# Side-chain swaps in a helical minibinder against the copper chaperone CopZ

The starting design was a 73-residue minibinder with two helices, and modelling gave it no confident position on its target, the copper chaperone CopZ. All structures and binding effects described here came from evaluating computer-generated interfaces, and none was measured.

Target sequence: MRTMKKAVFQMEPFSCPSCVKKIEGALARANGVQKVKVLFHSNKVRVEFDEAIVAANDLQELIEKLGYPVLSLKVA

Starting binder sequence: SPRLQRAIRRLERQINRLSDQVFRLQAFVMYTEANDPGAGGRRAVRRARRQMRRLTRQANRLERQLDRLEALD

A model of the two together, with the target as the first chain:
Amino acid sequence: MRTMKKAVFQMEPFSCPSCVKKIEGALARANGVQKVKVLFHSNKVRVEFDEAIVAANDLQELIEKLGYPVLSLKVA
Amino acid sequence: SPRLQRAIRRLERQINRLSDQVFRLQAFVMYTEANDPGAGGRRAVRRARRQMRRLTRQANRLERQLDRLEALD
């Protein structure tokens, strides 16, 4: 498990509940992603992922390609 | 831990209930702004937006608690 990491993406405020489903669905389908949780009221996205398979920045690009700007990223 | 998982699920349900209330108020606001733009409608919208802010603050506090519990998992 030395390659499993957690990322927290700080998001611009979410405007609609459908954003949750779109972001969670897209991230859950990405290779190397194990868990996804969108914190709608805190404007955060949490992802558990395998760093050997996917980089946190690739996940950020995925979120932004869906149309949801990411303000900052923390990886632990 | 089964106790931690039960607490997480309970908290998720509470947050979902608050979210549903906020979104119903948002729908009321959108409808009222489109269909009752006078002073009465504006007052109703202000009241709904205040309630939305209160519920959103409560949901945010619960989300922070959820975040702490999931860190223990």

Each trial applied one or two swaps to the best design so far, called the current lead, and was compared with it.

## Helix 2 of the binder

In trial 1, applying E63V was predicted to lower binding. The swap replaced an acidic side chain on helix 2 with a short, branched hydrophobic one. Neither version had a reliable placement on CopZ, so no contact could explain the difference. The starting design remained the current lead.

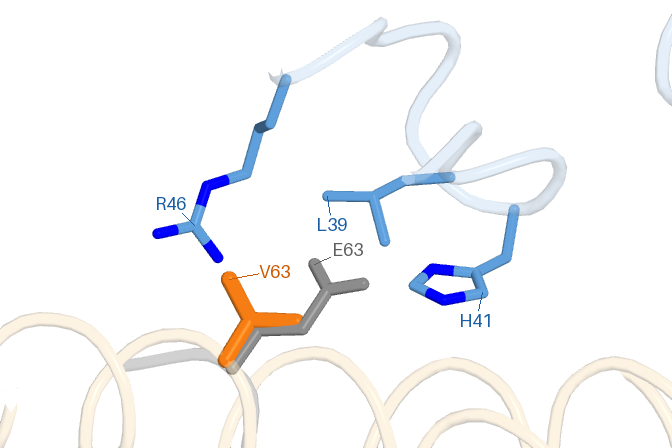
E63V near target Leu39, His41 and Arg46, with the old binder laid onto the new pose; in the close-ups, the old side chain is gray, the new one orange and the target's residues blue. In every panel, a dashed line is a polar contact in that particular model; the text follows the consensus of the predictions, so the two can differ.

In trial 2, the E70D variant was predicted to bind more tightly than the current lead. The swap kept the negative charge near the end of helix 2 but shortened the side chain by one methylene group, and the binder now had a defined pose. Its Asp70 formed salt bridges with target Lys6 and Arg46, rested against Arg46 and made a backbone hydrogen bond with Lys6. These basic strand residues plausibly suited a carboxylate despite the nearby target Glu48, although without an earlier pose it was unclear why aspartate outdid glutamate. E70D was carried forward.

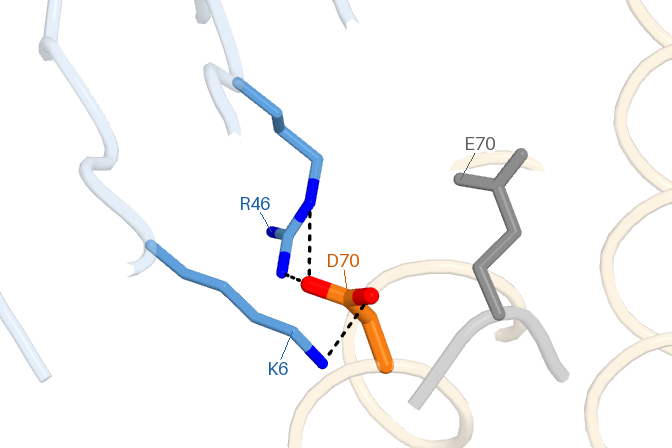
E70D with target Lys6 and Arg46.

## The target loop around Phe40, His41 and Ser42

In trial 3, the computed effect of F23M/E63I was a strong destabilization of the complex. In the current lead, binder Phe23 on helix 1 lay against target Pro17 and Phe40. Binder Glu63 contacted target Leu39 and His41 and hydrogen-bonded to the backbone of Phe40, His41 and Ser42, as well as to the Ser42 side chain. The variant could not be placed with confidence. Methionine lacks a flat ring for the hydrophobic patch, and isoleucine has no side-chain hydrogen-bond acceptor, so either swap could have been responsible. Neither was kept.

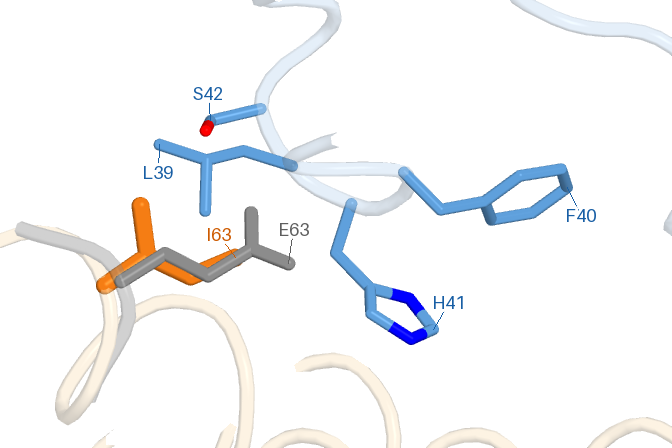
E63I with target Leu39, Phe40, His41 and Ser42, the variant laid onto the earlier design's pose.

In trial 4, with A59N/E63S applied, predicted binding fell steeply. Binder Ala59 had sat against target His41, one helical turn from Glu63 and its hydrogen bonds to the same loop. The variant again lacked a dependable pose. Serine was probably too short to stand in for glutamate, and asparagine may have crowded the histidine, but the two effects could not be separated. The pair was discarded.

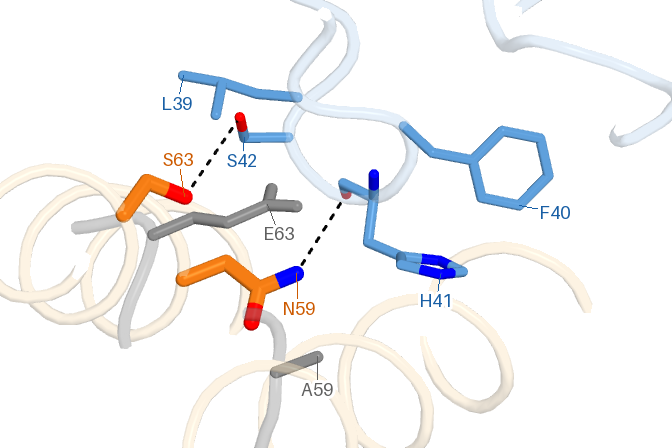
A59N/E63S with target Leu39, Phe40, His41 and Ser42.

In trial 5, the S19D variant was predicted to bind far more tightly than the current lead. Binder Ser19, on helix 1, had offered only a hydrogen bond to target His41. Asp19 also bonded to that residue, added hydrogen bonds to the backbone of Phe40 and His41, and nestled against Leu39, Phe40 and His41. A carboxylate can accept hydrogen bonds from successive backbone NH groups, which likely made it a better fit for this loop than a single hydroxyl.

The pose shifted as well. Binder Ile15 and Asn16 came against target Leu39 and Lys37, respectively, and binder Glu12 approached the like-charged target Glu48. On helix 2, Asn60 lost its bond to the His41 backbone, and Glu63 let go of Leu39 and the Phe40 backbone. S19D joined E70D in the current lead.

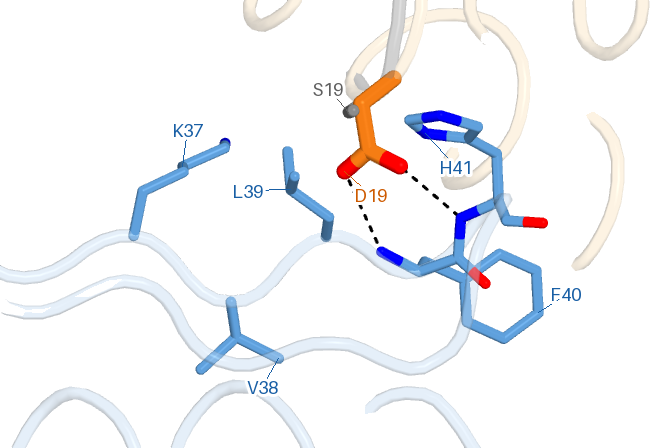
S19D with target Lys37, Val38, Leu39, Phe40 and His41, the old binder laid onto the new pose.

## The target's charged strands and the adjoining loop

In trial 6, R9L left the modelled stability of the complex about unchanged. Binder Arg9, early in helix 1, had been close to the like-charged target Lys35, whereas Leu9 only grazed it. Binder Glu63 also gained a salt bridge with target Arg46. Removing the repulsion brought no clear benefit, perhaps because flexible, exposed charges can readily avoid each other. The swap was not adopted.

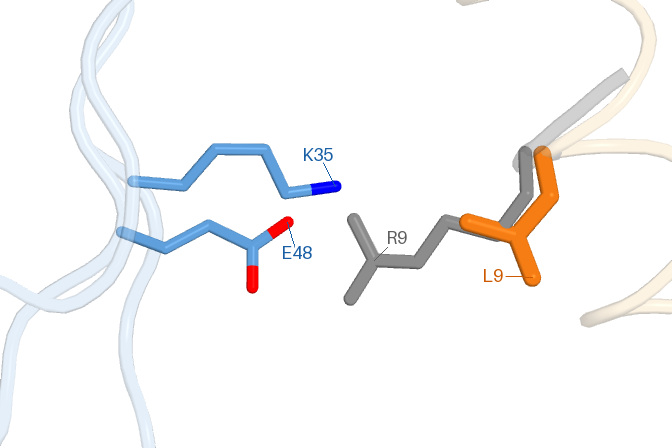
R9L with target Lys35 and Glu48.

In trial 7, applying E63A was predicted to reduce binding sharply. In the current lead, binder Glu63 hydrogen-bonded to target His41 and Ser42 and formed a salt bridge with Lys44. Ala63 retained only a faint contact with Ser42, and binder Asn16 and Asp19 lost their packing on target Lys37 and Leu39, respectively. New interactions, including salt bridges from binder Glu12 to target Arg46 and from binder Asp67 to target Lys44, did not compensate. This single swap suggested that the loop needed a long polar side chain here, and Glu63 stayed.

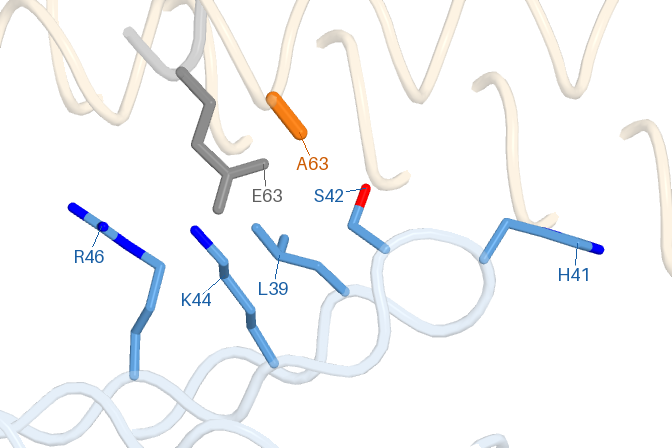
E63A with target Leu39, His41, Ser42, Lys44 and Arg46.

In trial 8, the L66Q variant was expected to bind about as tightly as the current lead. Binder Leu66 on helix 2 had leaned on target Arg46, which the more polar Gln66 scarcely reached. The contact of binder Ile15 with target Leu39 and the salt bridge of binder Asp67 with Arg46 also disappeared. These contacts were apparently dispensable, and the lead did not change.

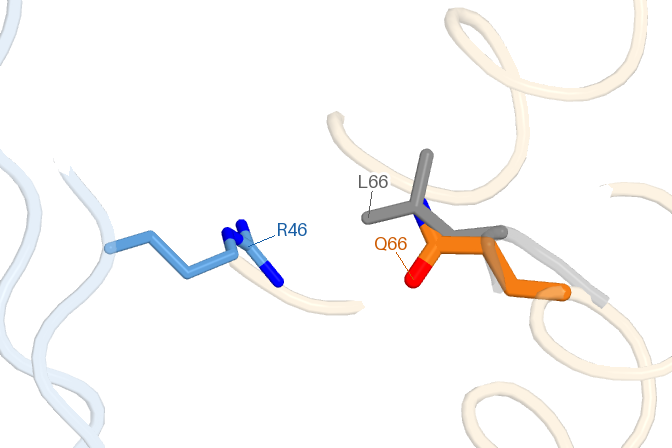
L66Q with target Arg46.

In trial 9, N16V had essentially no computed effect on the stability of the complex. Binder Asn16 and Val16 both lay against target Lys37, whose long aliphatic stem can accommodate either. Binder Glu63 exchanged its salt bridge with target Lys44 for one with Arg46, binder Asp20 lost its bridge to Lys37, and binder Asp70 gained packing on target Lys6. The charge pairs on this face thus seemed able to rearrange at little cost. The swap was set aside.

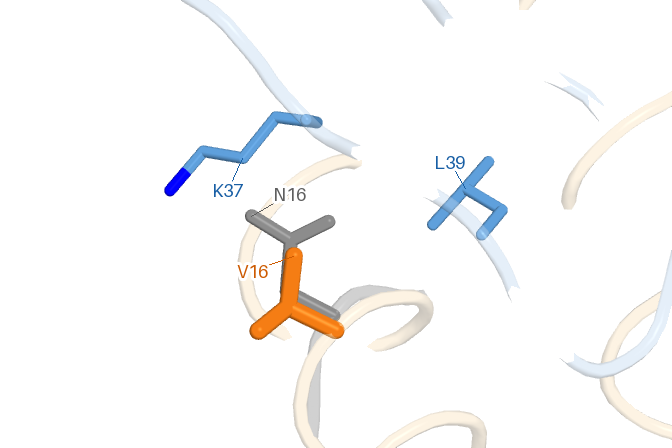
N16V with target Lys37 and Leu39.

## Binder residues facing His41 and its neighbours

In trial 10, with E63G applied, predicted binding dropped substantially. Binder Gly63 only brushed target Ser42, and the glutamate's bonds to His41, Ser42 and Lys44 were gone. As with alanine, binder Asn16 and Asp19 lost packing, and new salt bridges from binder Glu12, Asp67 and Asp73 did not make up the deficit. Glycine can also weaken a helix, but the resemblance to E63A pointed to the missing carboxylate. The swap was rejected.

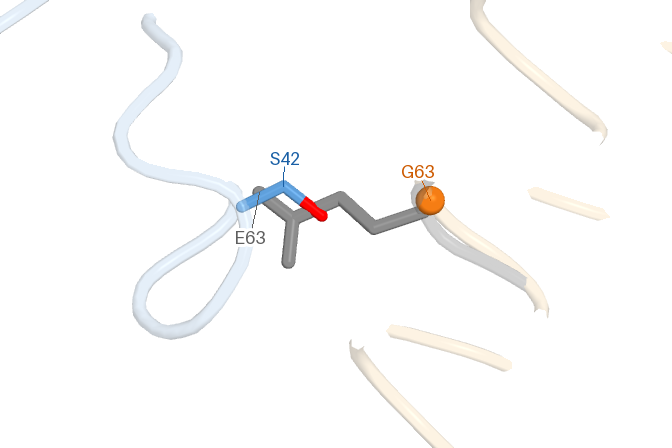
E63G with target Ser42, the old binder laid onto the new pose.

In trial 11, the A59Y variant was predicted to bind much less tightly than the current lead. Binder Ala59 had touched target His41, while Tyr59 contacted both His41 and Ser42 and hydrogen-bonded to Ser42. Binder Asn16 also gained a hydrogen bond to target Arg46. However, binder Asp19 lost its hydrogen bond to His41, and binder Glu12 and Ile15 lost their contacts with target Lys35 and Leu39. The bulky ring probably disturbed the fit around the histidine, outweighing its own new contacts. Ala59 was retained.

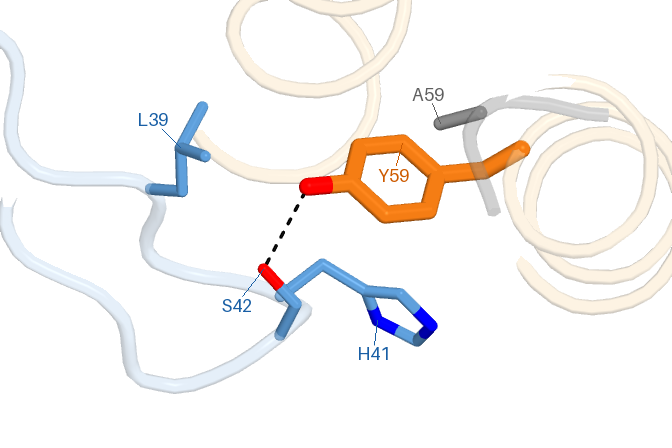
A59Y with target Leu39, His41 and Ser42.

In trial 12, E63H greatly destabilized the modelled complex. Where binder Glu63 had linked target His41, Ser42 and Lys44, the histidine variant yielded no trustworthy pose. Histidine can form hydrogen bonds, but it has a rigid ring and lacks the negative charge, so polarity alone appeared insufficient at this site. The current lead stood.

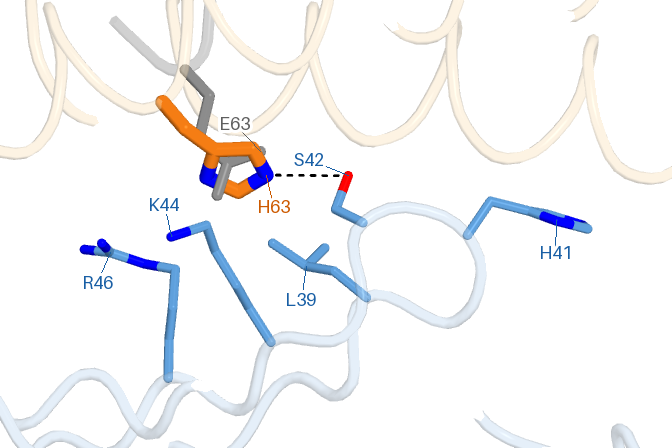
E63H with target Leu39, His41, Ser42, Lys44 and Arg46.

In trial 13, applying D19M/T56F was predicted to lower binding by a wide margin. Binder Asp19 had hydrogen-bonded to the target's Phe40–His41 backbone and to His41 itself, and binder Thr56 had rested against His41 from helix 2. No confident placement was found for the variant. Methionine could not reproduce the carboxylate's bonds, and phenylalanine may have been too large beside the histidine, though their shares of the loss were unknown. Both swaps were dropped.

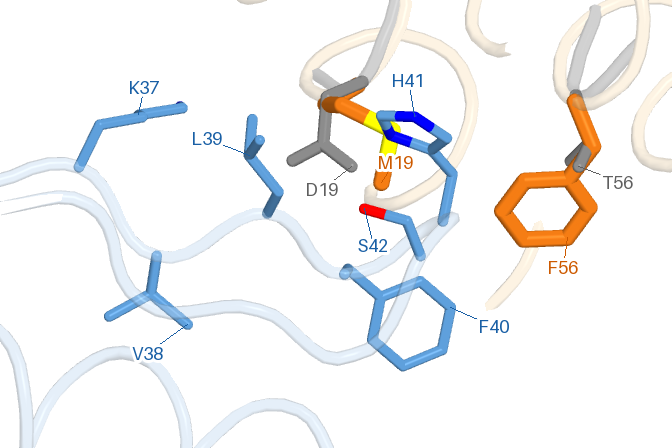
D19M/T56F with target Lys37, Val38, Leu39, Phe40, His41 and Ser42, the variant laid onto the earlier design's pose.

## Helix 1 along Pro17, Phe40 and the neighbouring strands

In trial 14, the D19Y/M30E variant was expected to bind far less tightly than the current lead. Binder Tyr19 still contacted target Phe40 and bonded to its backbone, but had none of the aspartate's contacts with Leu39 and His41. Binder Met30 had covered target Pro17, whereas Glu30 made no persistent contact. The pose moved, with binder Ile15 leaving target Leu39 and binder Glu63 settling on it. Lost hydrogen bonds at the loop and lost hydrophobic cover on the proline were both plausible causes. The pair was not carried forward.

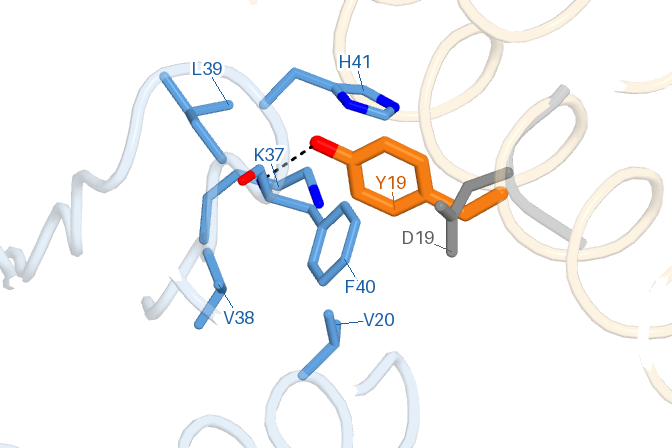
D19Y with target Val20, Lys37, Val38, Leu39, Phe40 and His41, the old binder laid onto the new pose.

In trial 15, the computed outcome of V22N was a much less stable complex. Binder Val22 had fitted against the rings of target Phe40 and His41, while Asn22 made only marginal contact with them. Binder Thr56 also came off His41, and binder Glu12 and Ile15 lost their target partners Lys35 and Leu39. Since the two side chains are similar in size, the site likely depended on a nonpolar surface. Val22 stayed.

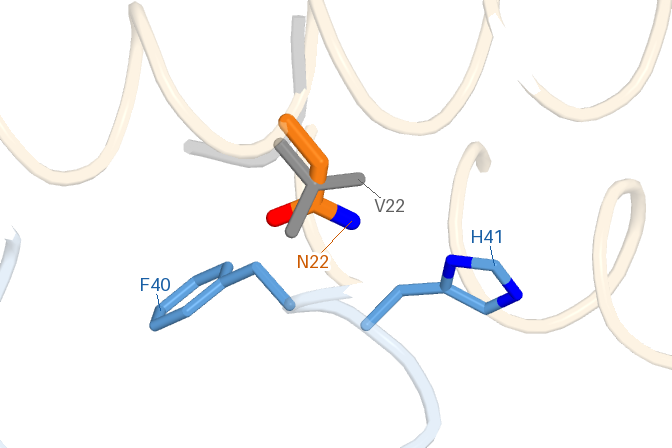
V22N with target Phe40 and His41.

In trial 16, with A27F applied, predicted binding stayed roughly flat. Binder Ala27 had hardly reached target Pro17, and Phe27 packed against it. Binder Glu63 and Asp70 also gained contacts with target Arg46 and Lys6, respectively. The added ring may have contributed little because binder Phe23 and Met30 already covered the proline. The swap was not taken up.

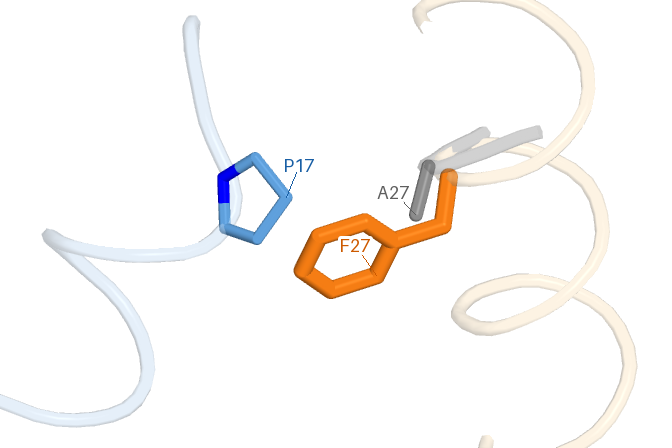
A27F with target Pro17.

In trial 17, the N16D/R54K variant was predicted to bind more tightly than the current lead. Binder Asp16 preserved the asparagine's packing on target Lys37 and added a salt bridge to Arg46. Binder position 54, on helix 2, had no lasting target contact as either arginine or lysine. Binder Glu12 and Asp19 gained packing on target Arg46 and Lys37, respectively, while the contacts of binder Glu12, Ile15 and Leu66 with target Lys35, Leu39 and Arg46 were lost. An extra acid facing basic strands was the likelier explanation, but neither swap was tested alone. Both were carried forward.

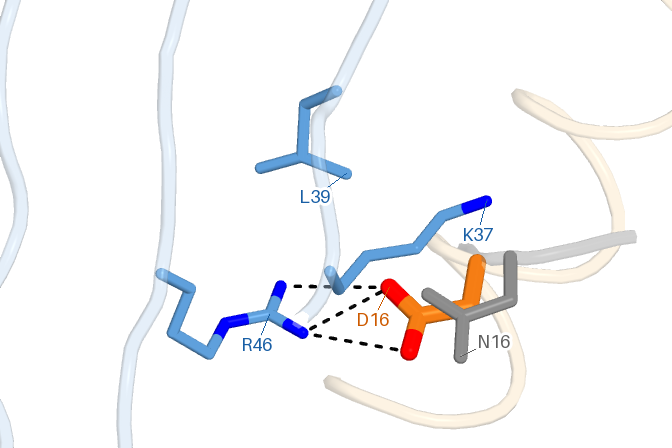
N16D with target Lys37, Leu39 and Arg46.

## The resulting interface

The best design overall carried N16D/S19D/R54K/E70D. It had a confidently modelled interface and was predicted to bind far better than the starting design.

Final binder sequence: SPRLQRAIRRLERQIDRLDDQVFRLQAFVMYTEANDPGAGGRRAVRRARRQMRKLTRQANRLERQLDRLDALD

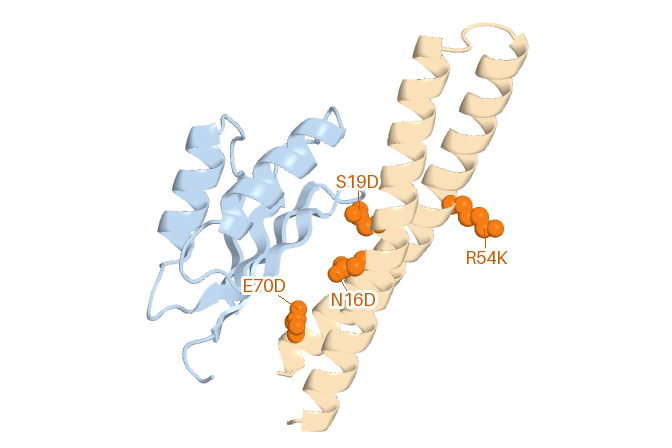
The whole final complex, with the target in pale blue, the binder in pale orange and the side chains that differ from the start as orange spheres.

The predictions favored a binder that held the target's Phe40–His41–Ser42 loop with a carboxylate from each helix. Binder Asp19 engaged the backbone of Phe40 and His41, the His41 side chain and Lys37. Binder Glu63 hydrogen-bonded to His41 and Ser42, and every variant that replaced it fared worse.

Around these acids, the predictions favored compact packing, with a nonpolar Val22 against target Phe40 and His41 and a small Ala59 beside His41. Binder Thr56 also touched His41, while binder Phe23, Gln26 and Met30 covered the patch around target Pro17, although these positions were never changed individually. The basic strands of CopZ suited acidic partners: binder Glu12, Asp16, Asp20 and Asp70 formed salt bridges among target Lys6, Lys37 and Arg46.

The predictions argued against removing either loop-binding carboxylate, making binder position 22 polar, or putting a large ring at position 59. Extra hydrophobic contact at position 27, relief of repulsion at position 9 and a polar residue at position 66 made little computed difference.